# Substitutions in a minibinder against an archaeal HTH hxlR-type protein

The target is an HTH hxlR-type domain-containing protein from Archaea.

Target sequence: MRCPLCEIMNVISKKWALLIINAIGNTNSIRFGELKRVLIGINSKVLSDRLKDIEAVGIIRRKSFDEIPPHVEYSLTGNGKSFRKAMIPLMDWFYSHHKQNSKTPCDTAYQIEKWD

Starting binder sequence: NPPPTKEEIEEAKEETKELAKEFLKENPGFKKSPFGRKFAVLMAMVMHPPPIDLSDEQWDKLVEEIVEEISEELQ

Modelled complex:
């Protein structure tokens, strides 16, 4: 497949992908463990696989820190910030049309932080 | 966690489809392309996730089924 749009759509259509992007965009940077905690029900392998795919299409960046213990953080690229900004009006539409009937509180992964 | 029943999956499908159709009615620019219809379904799934535990394969299958049904109904 050589279609870049098809590659991006394949990545973002997988379960968790849009929630991961939104959760990362709610912060300046975020560690793997914190992402796993806010994404209730995701297992580590799925999270790791999604992060690799999302990074490969240029939406997030991964940064390793050589400290003790070593850790990894994720943040949005410039393209990732632009993508999330374009998503916000769409997310607002769905949020405003259904939020009153939820029996569970919105998790942090579903919150939209409108930075800059 | 027990796997979802066929009834639970069908209910989730109908709820998601109805929300996606409402979005497409109010945002007709998305209605004319397969990409736009798929994106509406994905956003409905993400913003109002079914109250069932779907595997990745079940998720992908459900999204494709809803998109196909919406596309057939728009003919």
């Amino acid at each position: 497949m050589r279609c870049p749009l098809c590659e991006i759509m394949n990545v973002i259509s997988k379960k968790w992908a849009l929630l991961i992007i939104n959760a990362i965009g709610n912060t300046n940077s975020i560690r793997f463990g914190e992402l796993k905690r806010v994404l209730i029900g995701i297992n580590s392998k799925v999270l790791s696989d999604r992060l690799k795919d999302i990074e490969a299409v240029g939406i997030i960046r991964r940064k390793s820190f050589d400290e003790i213990p070593p850790h990894v953080e994720y943040s949005l690229t410039g393209n990732g910030k632009s993508f999330r900004k374009a998503m916000i009006p769409l997310m607002d539409w769905f949020y405003s049309h259904h939020k009153q009937n939820s029996k569970t509180p919105c998790d942090t992964a579903y919150q939209i932080e409108k930075w800059d | 966690n027990p796997p979802p029943t066929k009834e639970e999956i069908e209910e989730a499908k109908e709820e998601t489809k109805e929300l996606a159709k409402e979005f497409l009615k109010e945002n007709p620019g998305f209605k004319k392309s397969p990409f736009g219809r798929k994106f509406a379904v994905l956003m409905a799934m993400v913003m109002h996730p079914p109250p069932i535990d779907l595997s990745d394969e079940q998720w992908d299958k459900l999204v494709e089924e809803i998109v196909e049904e919406i596309s057939e109904e728009l003919q």

All structures and changes in binding described here come from computation, not experiment.

## 1. Position 39

With methionine in place of Phe39 in binder helix 3, the candidate is predicted to bind better than the start and becomes the running best. Phenylalanine touches target Met87 and Leu90, while methionine keeps only Leu90. A flexible chain may fit this nonpolar patch more easily than a ring.

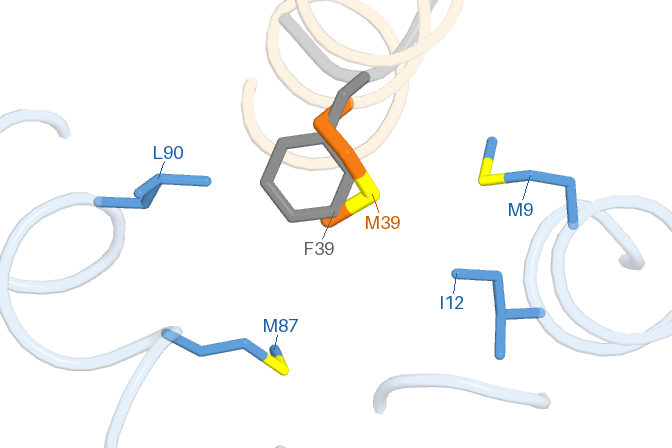
Methionine (orange) replaces binder Phe39 (gray) near target Met9, Met87 and Leu90 (blue). In every panel, a dashed line is a polar contact in that particular model; only those that persist from model to model count as bonds in the text.

## 2. Positions 19 and 26

Helix 1 takes histidine in place of Leu19 and isoleucine in place of Glu26, and the modelled interaction gets much weaker. Leucine rests against target Trp93 and Phe94, and glutamate hydrogen-bonds to Trp93. The candidate cannot be placed reliably, but either histidine's polarity or isoleucine's inability to make that bond could be responsible.

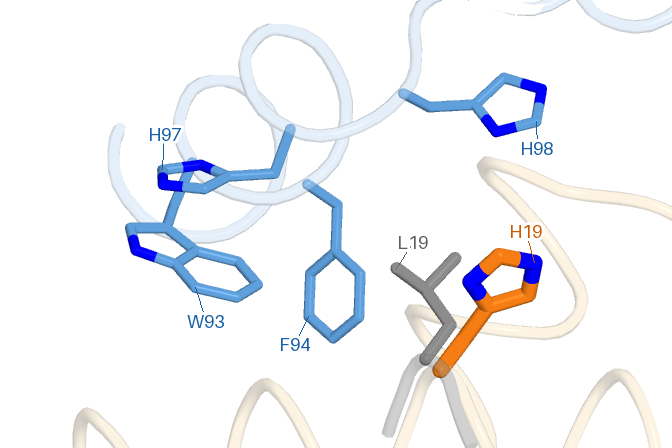
Histidine replaces binder Leu19 near target Trp93 and Phe94.

## 3. Positions 42 and 44

Isoleucine in place of Leu42 and methionine in place of Ala44, both in helix 3, are expected to make a far weaker binder. The original residues meet target Ser13 and Leu18, and Phe94, respectively. The new arrangement is uncertain, though branching or added bulk may crowd this face.

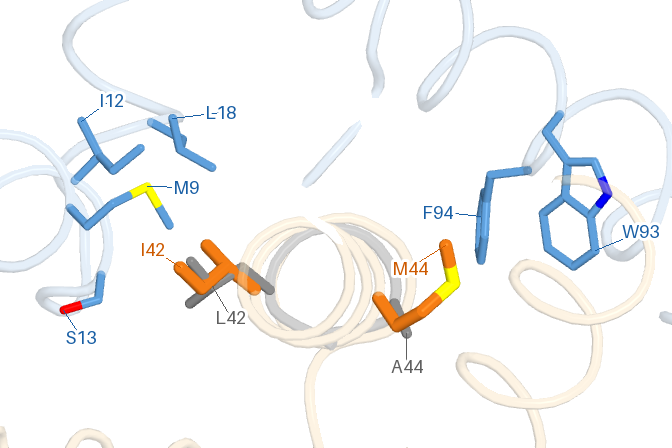
Isoleucine and methionine replace binder Leu42 and Ala44 near target Ser13, Leu18 and Phe94.

## 4. Positions 42 and 48

With tyrosine in place of Leu42 and aspartate in place of loop residue His48, the candidate is predicted to bind worse. Tyrosine trades target Leu18 for Met9. Aspartate still touches target His98 but loses histidine's packing and hydrogen bond with Phe94. Binder Leu54 also loses its backbone bond to target Lys15.

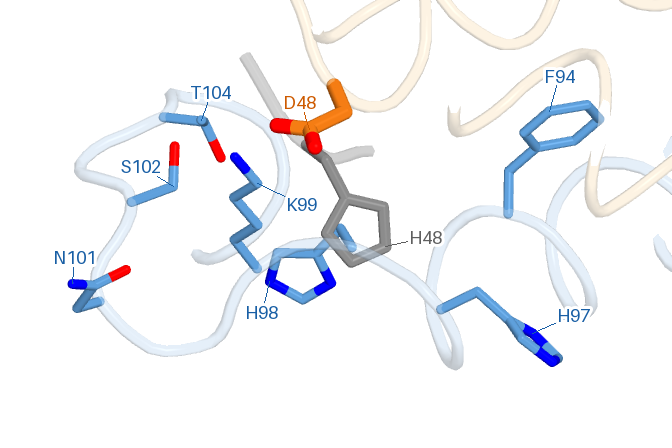
Aspartate replaces binder His48 near target Phe94 and His98.

## 5. Positions 35 and 37

Helix 3 takes asparagine in place of Phe35 and isoleucine in place of Arg37. The modelled interaction gets stronger, and both substitutions carry forward. Asparagine keeps phenylalanine's contact with target Met9 but gives up Leu5, and neither residue at 37 steadily touches the target. These contacts do not explain the gain.

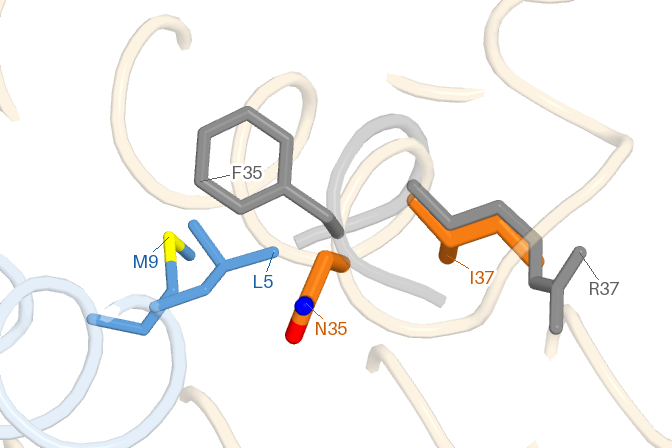
Asparagine and isoleucine replace binder Phe35 and Arg37, shown with target Leu5 and Met9.

## 6. Position 54

Phenylalanine in place of Leu54, in the loop before helix 4, is expected to give a weaker binder. The backbone hydrogen bond to target Lys15 survives, but binder Trp59 no longer rests against target Lys14. The ring may disturb the neighbouring packing.

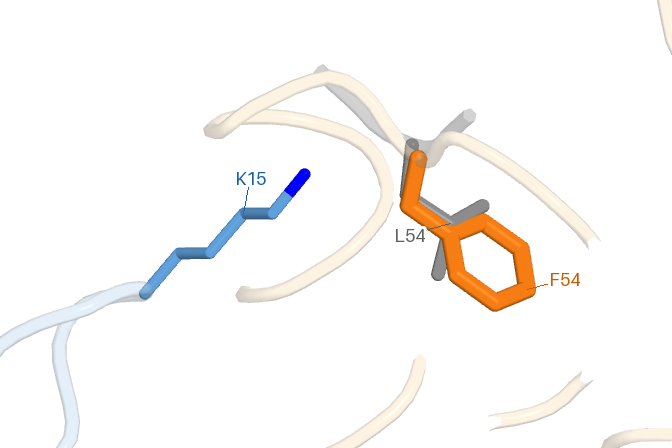
Phenylalanine replaces binder Leu54 beside target Lys15.

## 7. Position 42

With arginine in place of Leu42 in helix 3, the candidate is predicted to bind far worse. Leucine lies against target Ser13, whereas the arginine candidate finds no dependable placement. A long, charged side chain probably suits this largely nonpolar site poorly.

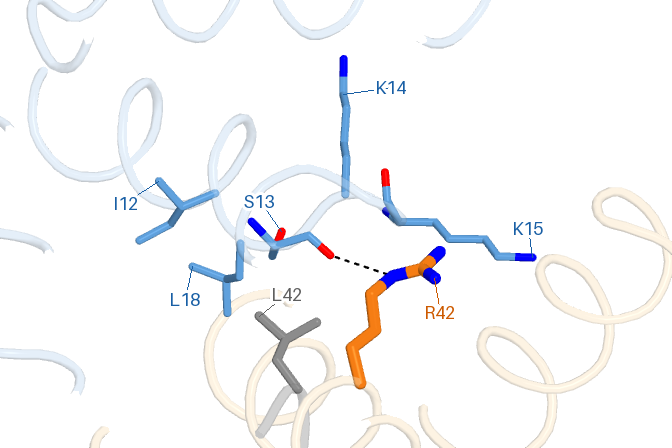
Arginine replaces binder Leu42 near target Ile12, Ser13 and Leu18.

## 8. Positions 26 and 54

This candidate has proline in place of Glu26 and isoleucine in place of Leu54, and the modelled interaction gets weaker. Isoleucine preserves the backbone bond to target Lys15. Proline loses the hydrogen bond to target Trp93 and only grazes it, while binder Leu19 and Glu22 also leave that ring. Proline may distort helix 1.

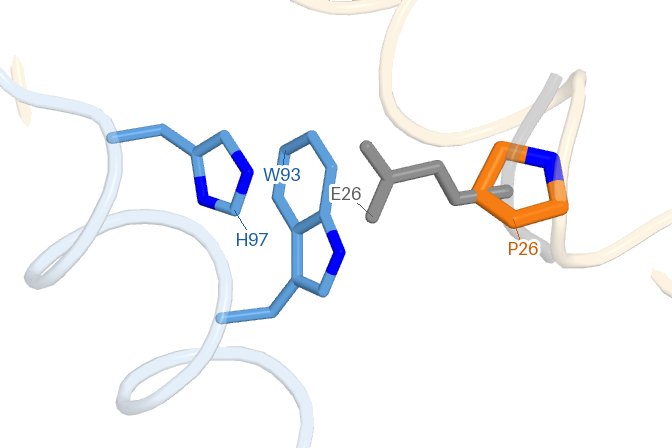
Proline replaces binder Glu26 near target Trp93 and His97.

## 9. Positions 26 and 46

With tyrosine in place of Glu26 and isoleucine in place of Val46 in helix 3, a much weaker binder is expected. Tyrosine touches target Trp93 without glutamate's hydrogen bond. Isoleucine keeps target Leu18 and Leu19 but loses valine's packing and backbone bond with Tyr110. The binder's own Leu19 shifts from target Trp93 and Phe94 to His98, suggesting that the interface slips.

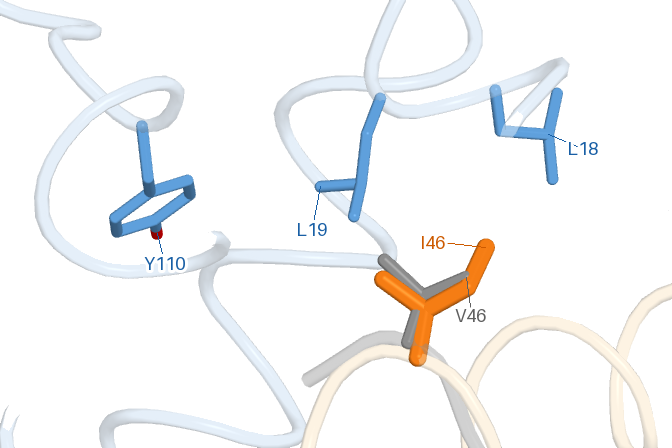
Isoleucine replaces binder Val46 near target Leu18, Leu19 and Tyr110.

## 10. Positions 54 and 56

Given proline in place of loop residue Leu54 and valine in place of Asp56 in helix 4, the candidate is predicted to bind better and becomes the running best. Proline retains the backbone bond to target Lys15 and may stiffen the loop. Valine exchanges a salt bridge with target Arg50 for nonpolar contact with target Val46. This candidate alone cannot separate their contributions.

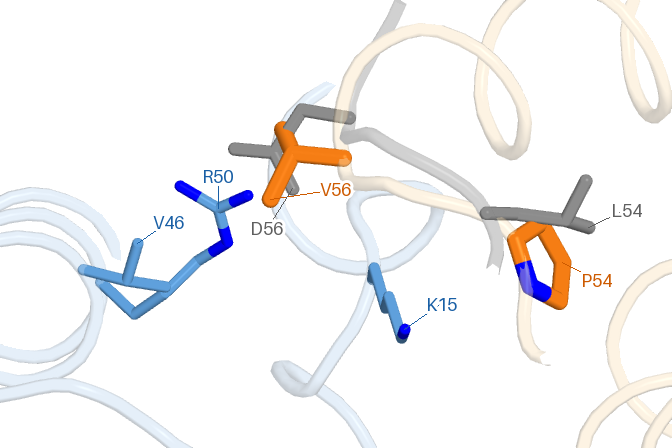
Proline and valine replace binder Leu54 and Asp56 near target Lys15, Val46 and Arg50.

## 11. Positions 26 and 47

Serine in place of Glu26 and arginine in place of Met47 make the modelled interaction far weaker. No trustworthy complex emerges. From helix 3, methionine nestles among target Met91, Phe94, Tyr95 and Cys106, where a charge is probably costly. Serine may also be too short to inherit glutamate's bond to target Trp93.

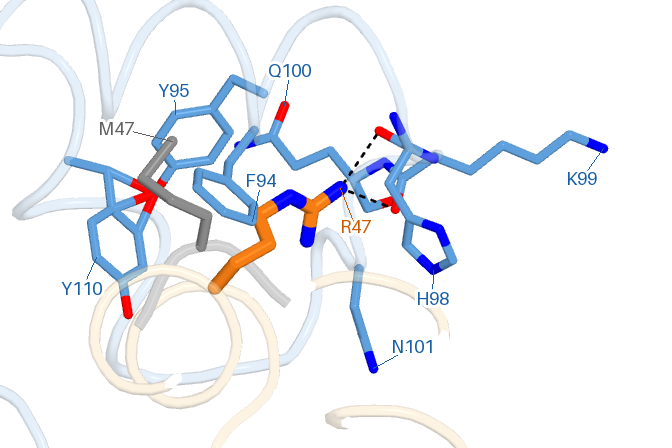
Arginine replaces binder Met47 near target Phe94 and Tyr95.

## 12. Position 48

Asparagine in place of His48, just after helix 3, is expected to give a much weaker binder. Contact with target His98 remains, but the packing against Phe94 and the hydrogen bond to its backbone disappear. Binder Pro49 also leaves target Pro105. Asparagine can donate hydrogen bonds too, so histidine's reach and ring shape appear to matter.

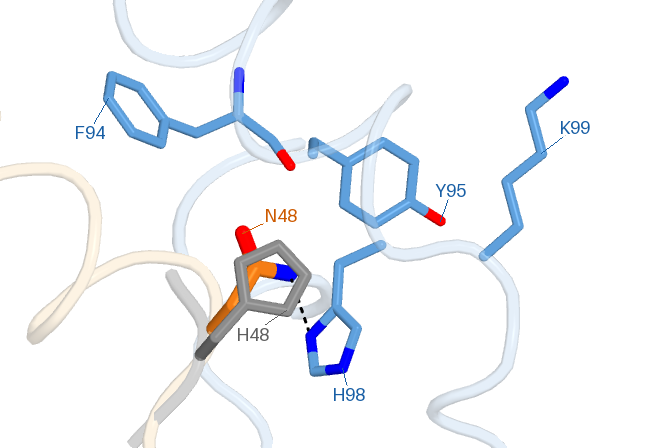
Asparagine replaces binder His48 near target Phe94 and His98.

## 13. Positions 32 and 56

With glutamate in place of Lys32 in helix 2 and aspartate in place of Val56, predicted binding is about the same, and the running best stands. Neither residue at 32 makes lasting contact with the target. Aspartate gives up target Val46 and recovers the Arg50 salt bridge, suggesting that the two interactions are roughly interchangeable.

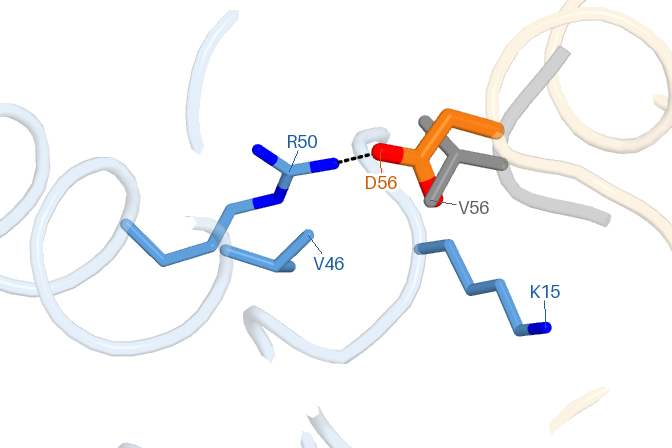
Aspartate replaces binder Val56 near target Val46 and Arg50.

## 14. Positions 48 and 60

Combining asparagine in place of His48 with arginine in place of Asp60 in helix 4, this candidate is predicted to bind far worse. Its placement is uncertain. Arginine cannot reproduce aspartate's salt bridge with target Lys14 and may repel it, but the asparagine could explain the result alone.

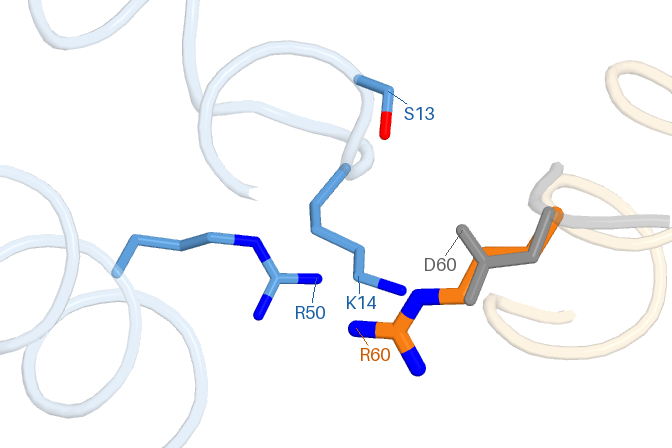
Arginine replaces binder Asp60 near target Lys14, with the candidate laid onto the running best's pose.

## 15. Positions 22 and 60

With threonine in place of Glu22 in helix 1 and leucine in place of Asp60, the modelled interaction gets much weaker. The new contacts cannot be read reliably. Leucine lacks the charge to pair with target Lys14, and threonine may not reach target Trp93 as glutamate does. Either loss could matter.

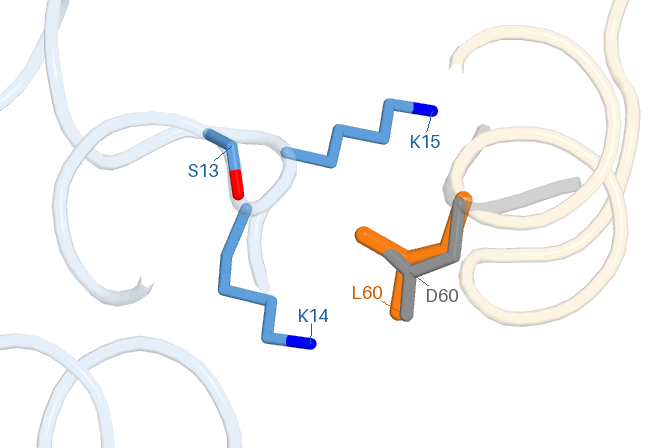
Leucine replaces binder Asp60 near target Lys14, with the candidate laid onto the running best's pose.

## 16. Position 54

Leucine in place of Pro54 restores the original loop residue, and the candidate is expected to be a far weaker binder. The backbone bond to target Lys15 persists and binder Leu42 gains target Ile12, but binder Trp59 loses target Lys14. This single substitution isolates proline's value, which plausibly lies in holding the loop's shape.

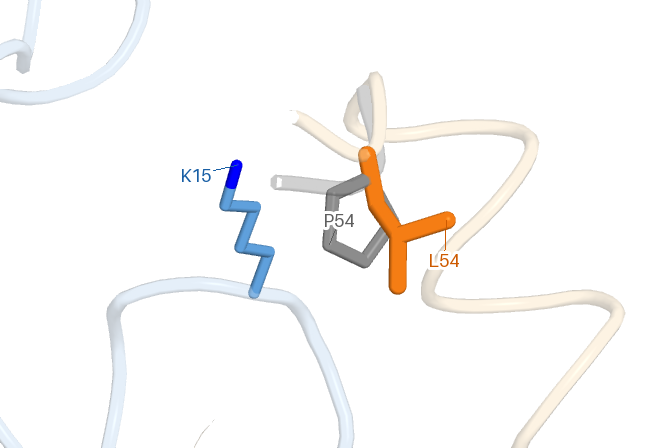
Leucine replaces binder Pro54 beside target Lys15.

## 17. Position 30

Tyrosine in place of Phe30 in helix 2 leaves the modelled interaction essentially unchanged and is not kept. Both rings lie against target Leu90. The hydroxyl seems tolerated, although binder Met43 and Pro49 lose touch with target Met87 and Pro105, respectively.

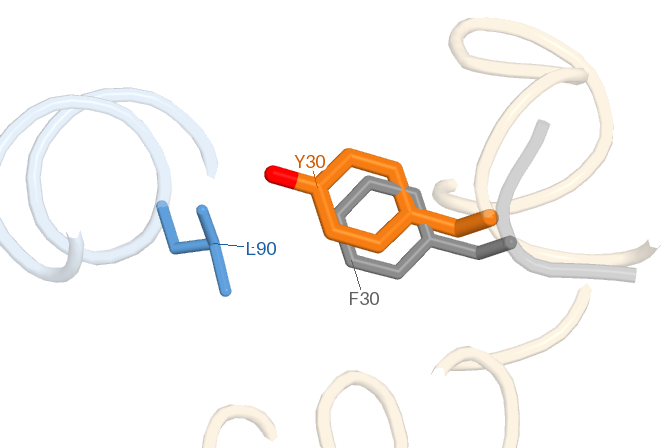
Tyrosine replaces binder Phe30 beside target Leu90.

## 18. Positions 19 and 44

With isoleucine in place of Leu19 and leucine in place of Ala44, the candidate is predicted to bind much worse. Position 19 moves from target Trp93 and Phe94 to His98, while 44 still touches Phe94. Binder His48 loses its packing and bond with target Phe94, and binder Glu22 leaves target Trp93. The altered shapes may pry this aromatic cluster open.

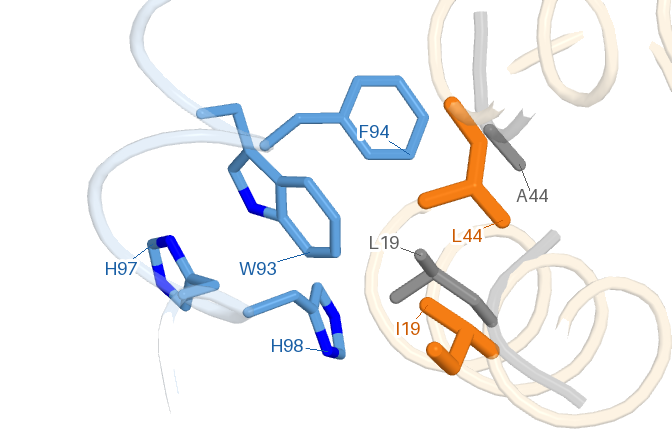
Isoleucine and leucine replace binder Leu19 and Ala44 near target Trp93, Phe94 and His98.

## 19. Positions 26 and 47

Tyrosine in place of both Glu26 and Met47 makes the modelled interaction far weaker. Position 26 touches target Trp93 without its hydrogen bond, and binder Leu19 leaves that ring. Position 47 keeps target Met91 but loses Phe94, Tyr95 and Cys106, perhaps because a rigid ring cannot follow the pocket as methionine does.

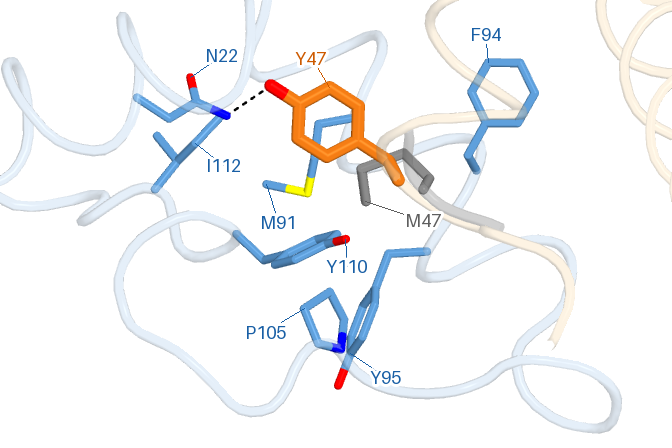
Tyrosine replaces binder Met47 near target Met91, Phe94 and Tyr95.

## The final design and what the predictions favor

Candidate 10 is the overall best and is predicted to bind far better than the start, with a confidently modelled interface. It carries Asn35, Ile37, Met39, Pro54 and Val56.

Final binder sequence: NPPPTKEEIEEAKEETKELAKEFLKENPGFKKSPNGIKMAVLMAMVMHPPPIDPSVEQWDKLVEEIVEEISEELQ

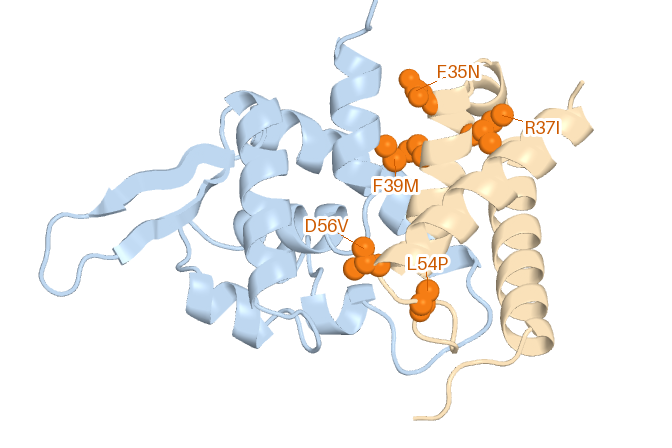
The final complex shows the target in pale blue and the binder in pale orange, with substituted side chains as orange spheres.

The predictions favor a closely fitted, mostly nonpolar surface around target Leu90, Met91, Trp93 and Phe94. The binder supplies it through Leu19, Phe23, an aromatic ring at 30, a small Ala44 and flexible methionines at 39, 43 and 47. Alongside, aliphatic binder Leu42 and Val46 cover target Ser13, Leu18 and Leu19.

Polar contacts frame this core: binder Glu26 bonds to target Trp93, binder His48 to the backbone of target Phe94, and acidic binder Asp60 pairs with target Lys14, against which binder Trp59 also rests. Proline is preferred at 54, while 56 appears to accept valine or aspartate.

Single substitutions support Met39, Leu42, His48 and Pro54, and argue against arginine at 42, asparagine at 48, and leucine or phenylalanine at 54. Paired substitutions suggest, less firmly, avoiding extra bulk at 44, charge or a ring at 47, isoleucine at 19, 42 or 46, and loss of the acidic side chains at 22, 26 and 60.